# Recognition of a MarR-family regulator by a nanobody

The target was a MarR-family transcriptional regulator from Burkholderiaceae. Its site spanned helices and strands, with a hydrophobic patch and several arginines.

Target sequence: MSAVQITPTQFSVVSALARMPDMTMAELAQAMVMERTTLVRVLQPLLRSGLVMAKLGGPCQRRLQLTLTEGGQTKLADALRHWQAAQEEFEAKFGRRQAASLRRELFRLTSE

Starting nanobody (VHH) sequence: ELQLVESGGGLVQAGGSLTVSCAASGDSSNIDIMGWSRQAPGKERELVAEIDILGIINYADTVKGRFTISRDNAKNTLYLQMNSLKPEDTAMYYCAAITYARGITRDHWGQGTQVTVSG

Predicted starting complex, target first:
Amino acid sequence: MSAVQITPTQFSVVSALARMPDMTMAELAQAMVMERTTLVRVLQPLLRSGLVMAKLGGPCQRRLQLTLTEGGQTKLADALRHWQAAQEEFEAKFGRRQAASLRRELFRLTSE
Amino acid sequence: ELQLVESGGGLVQAGGSLTVSCAASGDSSNIDIMGWSRQAPGKERELVAEIDILGIINYADTVKGRFTISRDNAKNTLYLQMNSLKPEDTAMYYCAAITYARGITRDHWGQGTQVTVSG
């Protein structure tokens, strides 16, 4: 259906790699607060689609490292634009004042 | 204390097939890469095949199309299926694992299993 869409979790992983390239599996799992097996499952579609790549780096090229590809950086930019467009559409339908008011009410209800 | 134990070696006729296995036990939690290397008498040890935790595989040119590496995570076991075997494939086959934790990369090796291919 949405072969080009990424899940919120995948978006978070891609964003982390954009900020900190060349993380190892252990480092990325720690940054995401994620078990290694879960991270493997999240990464596999990203590798297959070419958004993330794995390489050997570090001393003597013995460390498995993950980095965002050019396609991954483009996908992140597209996802950010879609998020912004969805927020603008919501504000257009609800009005900027009404959207802000609703956000304040939800915040009050969830904080107390 | 990661331990690697190979099995399944033996004598096989040229053109035949054989599967060797490597069971990983002990502290296996940080294995990023596993693979097979081989050493023939009088030769240096050479990489045959490796697979990382993400499923990415690399083969030596001399075995591409004939050998298949795979991993069974439930059994914590690495396999090498060897087809179309040649006398040149005769060697001691070693299982290896590379771990990474807390900035430290470590190599782990099994004791090897002998594969002999007769002409």

Residues were numbered sequentially along each chain, not by an antibody scheme. Initially, the binder's CDR1 loop met target R36, CDR2 covered target M25, V40, L43, L47 and L64, and CDR3 reached target T24, E27, R62 and R63. Each variant was made by mutating the incumbent, the best binder so far, and was compared with it. Nothing was measured experimentally; all structures and binding effects were computational predictions.

## The strands and the polar edge

The first variant combined D52Y in CDR2 with G103I in CDR3. D52 had rested against target L64, and G103 had made a backbone hydrogen bond to target R63. The pair ranked far worse. It could not be placed reliably on the target, so crowding by either larger side chain remained a conjecture.

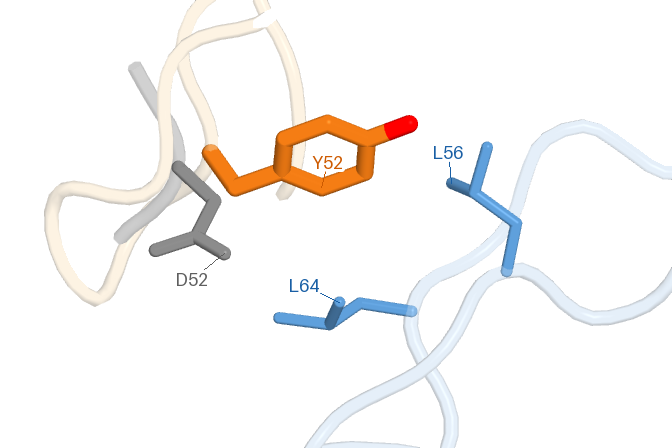
D52Y near target L56 and L64, with the old side chain in gray, the new one in orange and target residues in blue. Throughout, dashed lines are the polar contacts of just the one model drawn; a bond that most other predictions lack is treated as absent in the text.

Y100D replaced a CDR3 tyrosine that lay against target T24 and R63 and hydrogen-bonded to target E27. The mutation was predicted to boost binding and was carried forward. The aspartate hydrogen-bonded to target T24 and made a backbone hydrogen bond to target R36, while binder I31 lost its own to that arginine. A small acid may have suited this polar, arginine-flanked edge.

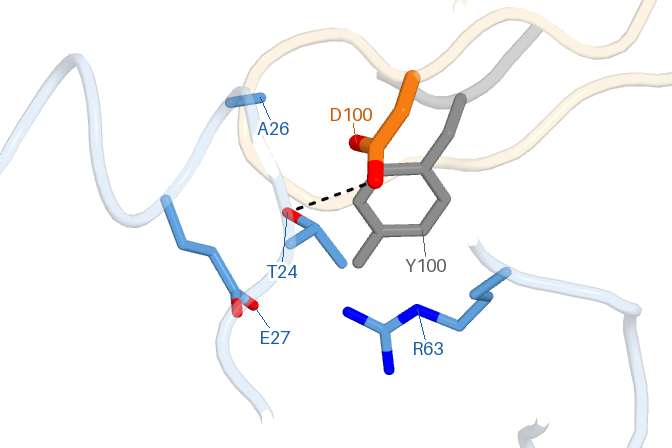
Y100D among target T24, A26, E27 and R63.

## Two arginines and the hydrophobic patch

In CDR1, D32L removed an aspartate that formed a salt bridge with target R36 and touched target M25 and L64. This variant ranked far worse, and no dependable pose emerged. Leucine could not pair with the arginine's charge, a likely cause of the decline.

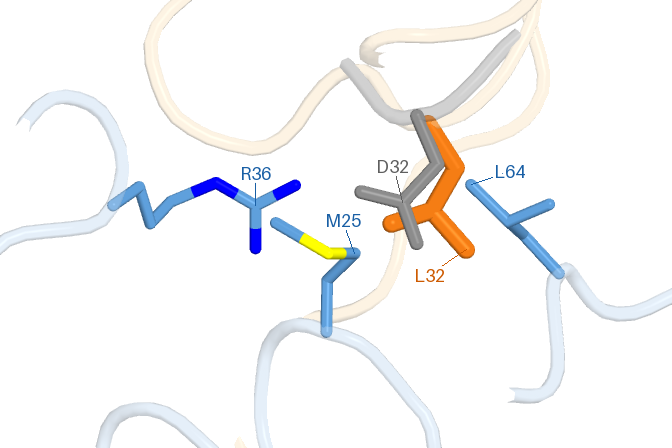
D32L laid onto the earlier design's pose, with target M25, R36 and L64.

E50F and I53T altered CDR2 together. E50 had formed a salt bridge with target R62, and I53 had contacted target M25 and V40. The combination was predicted to diminish binding greatly. The phenylalanine met target L56 in place of the bridge, the threonine kept only target M25, and binder D100 exchanged its hydrogen bonds for a salt bridge with target R63. Losing the glutamate's charge or adding polarity at the hydrophobic patch could have been responsible.

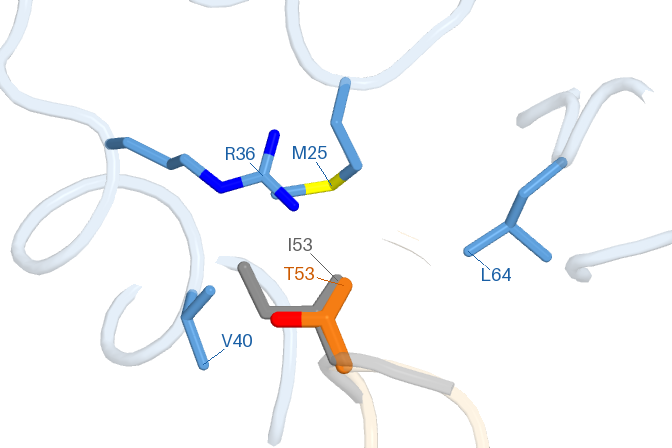
I53T with target M25, R36, V40 and L64.

The next variant joined D52I, at the contact with target L64, to I98T, where a CDR3 isoleucine leaned on target R62. It ranked about the same and was not kept. Binder I52 still touched target L64, while the threonine added a hydrogen bond to target R62. The mutations may have been individually neutral or may have offset each other.

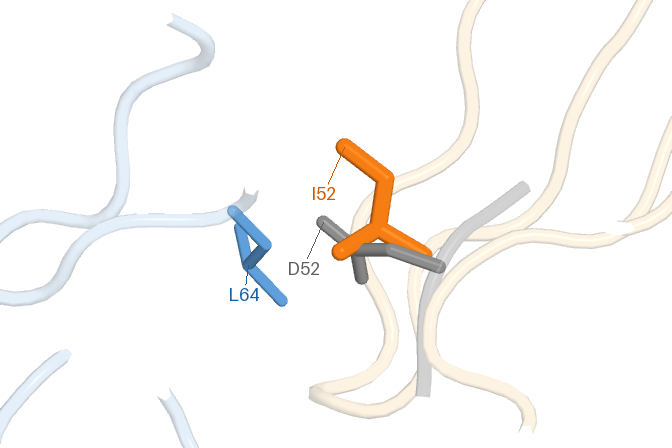
D52I beside target L64.

S29D in CDR1 came with L54F in CDR2. S29 had made a backbone hydrogen bond to target R36, and L54 had nestled among target M25, V40, L43 and L47. Predicted binding was essentially unchanged, and the incumbent stayed. The backbone bond survived, and the phenylalanine additionally reached target A54, L64 and L66. The patch apparently had room for a ring, although wider contact brought this pair no advantage.

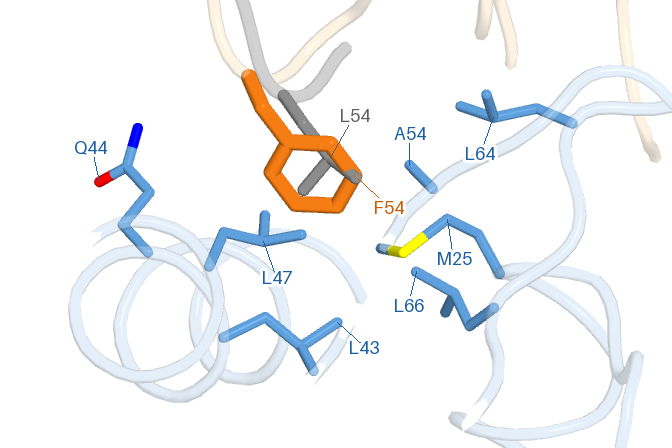
L54F among target M25, L43, Q44, L47, A54, L64 and L66.

## The CDR1 rim and the CDR3 contacts

N30Y enlarged a CDR1 residue that only grazed target R36. The variant ranked about level with the incumbent and was set aside. The tyrosine lay against that arginine, whose backbone hydrogen bond with the binder shifted from D100 to I31. Extra contact at this rim seemed to matter little.

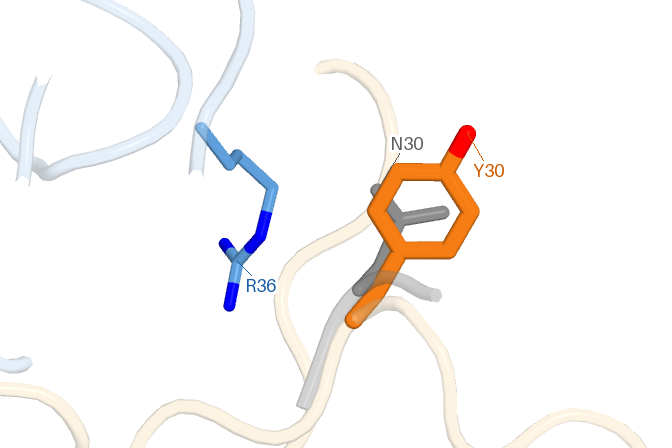
N30Y beside target R36.

I98T was then paired with R102G, both in CDR3. I98 had leaned on target R62, whereas R102 had scarcely reached target A26. This variant ranked better and became the incumbent. Binder T98 kept the contact with target R62, binder I33 joined it, and binder D100 gained a hydrogen bond to the backbone of target A26. Removing a bulky positive residue may have let the loop settle near an arginine-rich surface, but neither mutation was tested alone.

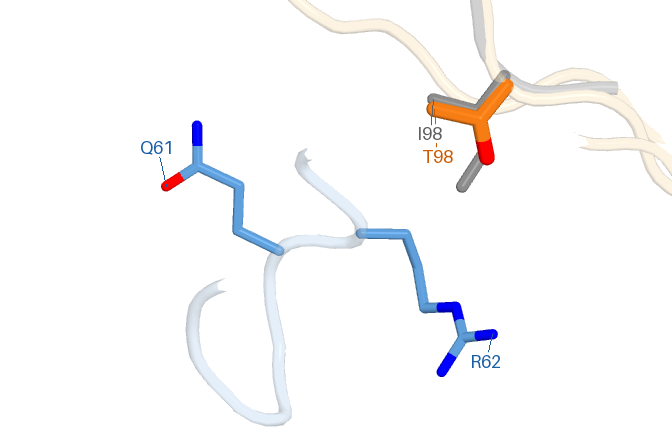
I98T with target Q61 and R62.

N30Y returned alongside the reversion D100Y. N30 had brushed target R36, and D100 had hydrogen-bonded to target T24 and the backbone of target A26. Together they ranked far worse. Binder Y30 lay on target R36, and binder Y100 hydrogen-bonded to target E27 and R63. Since N30Y alone had been neutral earlier, loss of the aspartate was the likelier cause.

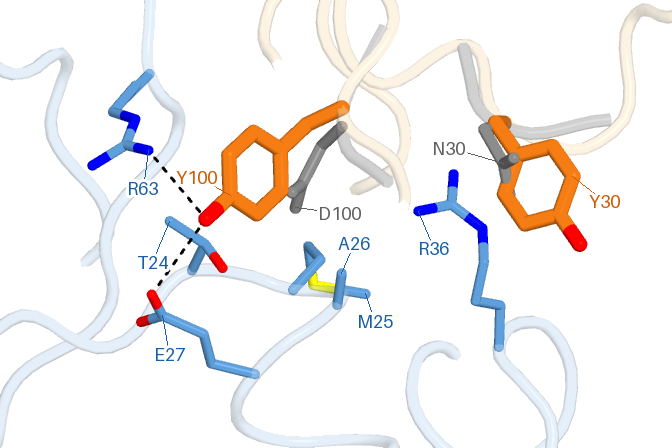
D100Y and N30Y with target T24, A26, E27, R36 and R63.

## The helical face and the neighboring strands

D32E lengthened by one methylene the binder acid that paired with target R36 and touched target M25 and L64. It was predicted to diminish binding sharply, and the model gave no trustworthy placement. Taken with D32L, this suggested that the position needed aspartate's short reach as well as its charge.

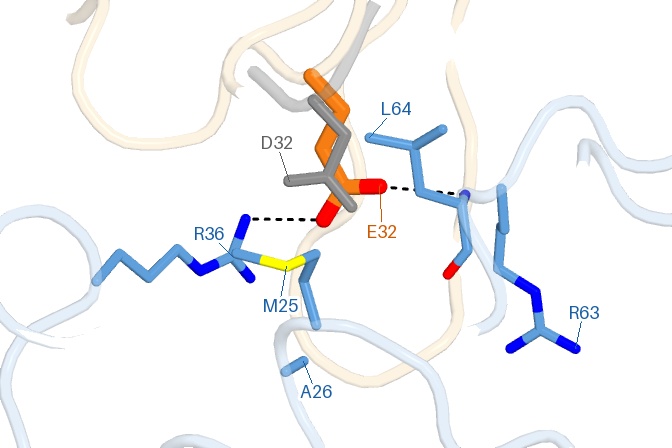
D32E with target M25, A26, R36, R63 and L64.

L54V and T98Q changed the leucine seated among target M25, V40, L43 and L47 and the threonine beside target R62. The variant ranked far worse. Valine reached only target L47. Glutamine hydrogen-bonded to the backbone of target R62, but binder I33 lost contact with that arginine, and binder D100 lost its bond to target A26. An underfilled hydrophobic patch was a plausible cause, though the glutamine may have contributed.

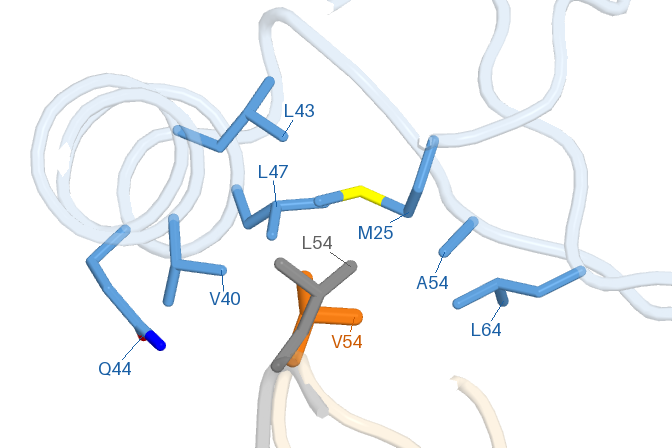
L54V facing target M25, V40, L43 and L47.

N30D, at the glancing contact with target R36, accompanied D100Y, which again removed the aspartate bonded to target T24 and A26. This pair ranked worse. Binder D30 remained peripheral, the tyrosine hydrogen-bonded to target E27, and binder T105 parted from target R63. The tyrosine's contacts apparently did not make up for the aspartate's, although a cost from N30D could not be excluded.

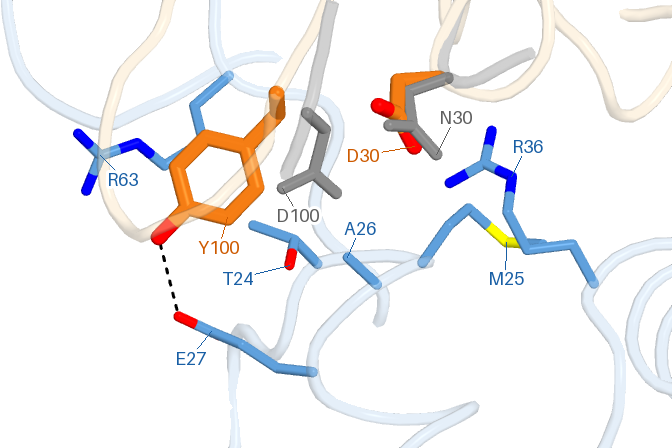
D100Y and N30D with target T24, A26, E27, R36 and R63.

## CDR2 against target L64

E50Y and D52Y put tyrosines in place of the acids that met target R62 and L64, respectively. The substitutions were predicted to diminish binding greatly, and the pose was too uncertain to interpret. Each echoed an earlier unfavorable pair, suggesting a cost from the lost salt bridge, from bulk at binder position 52, or from both.

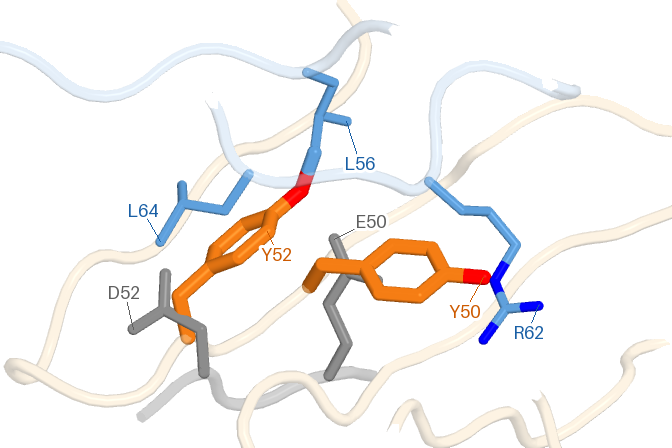
D52Y and E50Y near target L56, R62 and L64.

D52T was combined with D100Y, changing the aspartate against target L64 and the one bonded to target T24 and A26. The ranking hardly moved, so the incumbent remained. The threonine kept the contact with target L64, and the tyrosine hydrogen-bonded to target E27. Binder I33, L54 and I56 gained contacts with target L56, L64 and A54, respectively. Because the other D100Y variants had ranked worse, D52T may have compensated for the reversion.

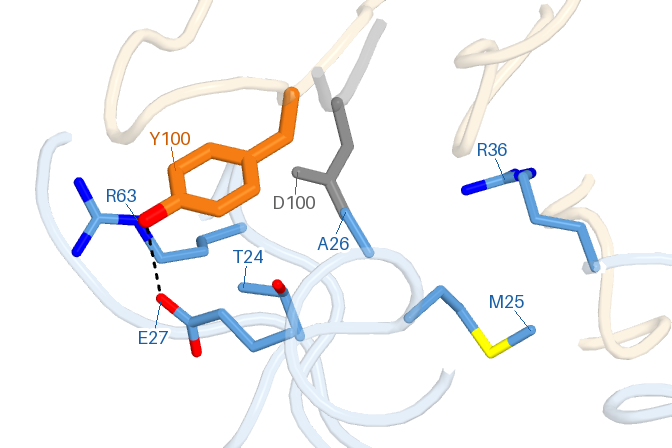
D100Y with target T24, A26, E27 and R63.

D52N and I53V modified adjacent residues, the first touching target L64 and the second target M25 and V40. The pair was predicted to boost binding, and both mutations were adopted. Asparagine stayed against target L64, while valine retained only target M25, so the contacts did not explain the gain. Removing a charge beside a leucine may have helped, consistent with D52T, but the two mutations were not separated.

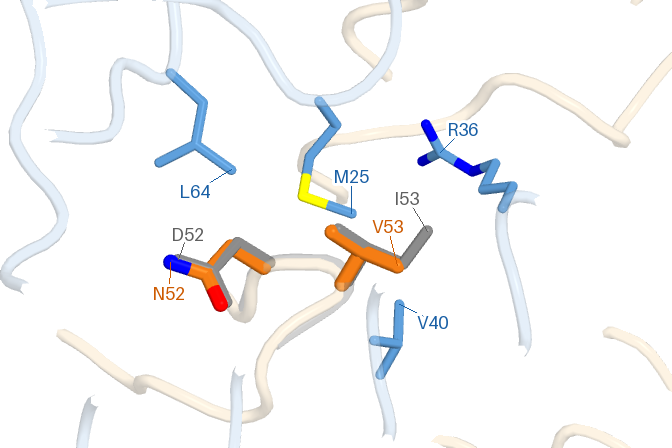
I53V and D52N with target M25, R36, V40 and L64.

## Backbone bonds to the target's arginines

G103Q added a side chain to the CDR3 glycine that made a backbone hydrogen bond to target R63. It ranked about the same and was not retained. That bond persisted, while binder D100 traded its bonds to target T24 and A26 for a salt bridge with target R63, and binder T98 left target R62. These shifts may have roughly balanced.

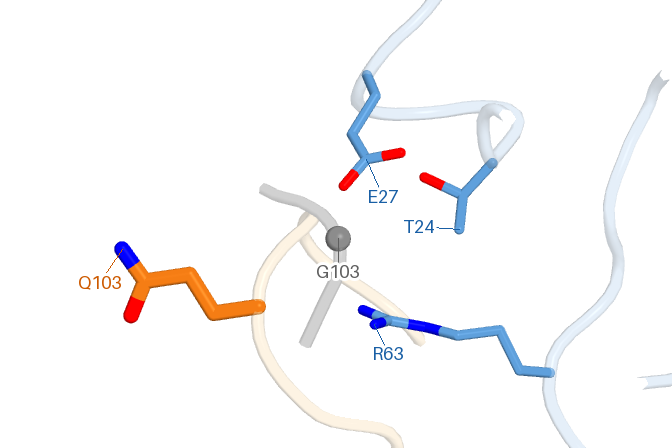
G103Q near target T24, E27 and R63.

S29R introduced a long, positive side chain where the CDR1 serine made a backbone hydrogen bond to target R36. Predicted binding changed little, leaving the incumbent in place. The bond was preserved, as it had been with S29D, probably because it did not depend on the binder's side chain.

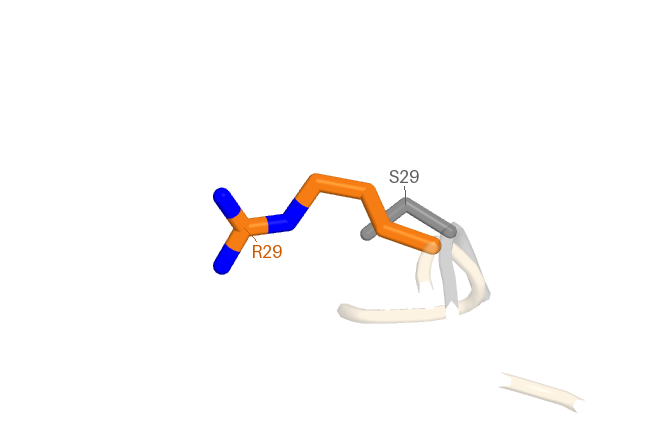
S29R, with no target residue close enough to be drawn.

## The interface as a whole

The best design carried D52N, I53V, I98T, Y100D and R102G. It ranked far better than the starting nanobody, and its interface was predicted with confidence.

Final sequence: ELQLVESGGGLVQAGGSLTVSCAASGDSSNIDIMGWSRQAPGKERELVAEINVLGIINYADTVKGRFTISRDNAKNTLYLQMNSLKPEDTAMYYCAATTDAGGITRDHWGQGTQVTVSG

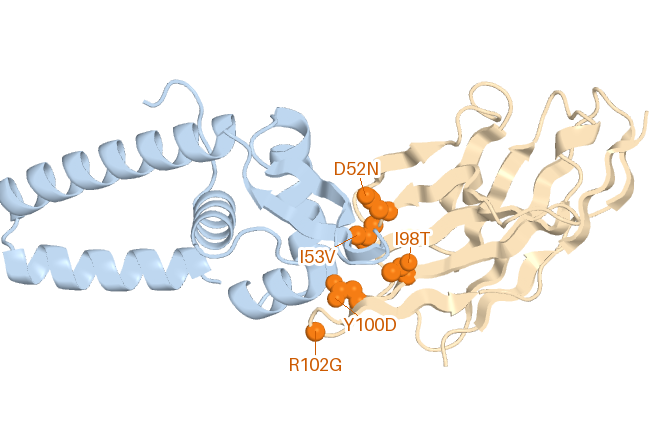
The final complex, with the target in pale blue, the binder in pale orange and side chains that differ from the start as orange spheres.

The predictions favored a binder with hydrophobic contact flanked by well-placed acids. Binder D32 paired with target R36, and binder E50 with target R62. Binder L54 covered target M25, V40, L43 and L47, where phenylalanine also appeared acceptable. Aspartate at binder position 100, bonded to target T24 and A26, was the only mutation to improve the ranking on its own.

On the evidence of paired mutations, the predictions also favored a modest, uncharged side chain at binder position 52, an aliphatic one at 53, threonine at 98 and glycine at 102. Binder positions 29 and 103 supplied backbone bonds and, like position 30, showed no gain from the replacements tried.

The clearest change to avoid was replacing binder D32, even with glutamate. The predictions also disfavored variants with aromatic residues at binder positions 50 or 52, threonine at 53, valine at 54, glutamine at 98 or isoleucine at 103, although each of these was seen only alongside a second mutation.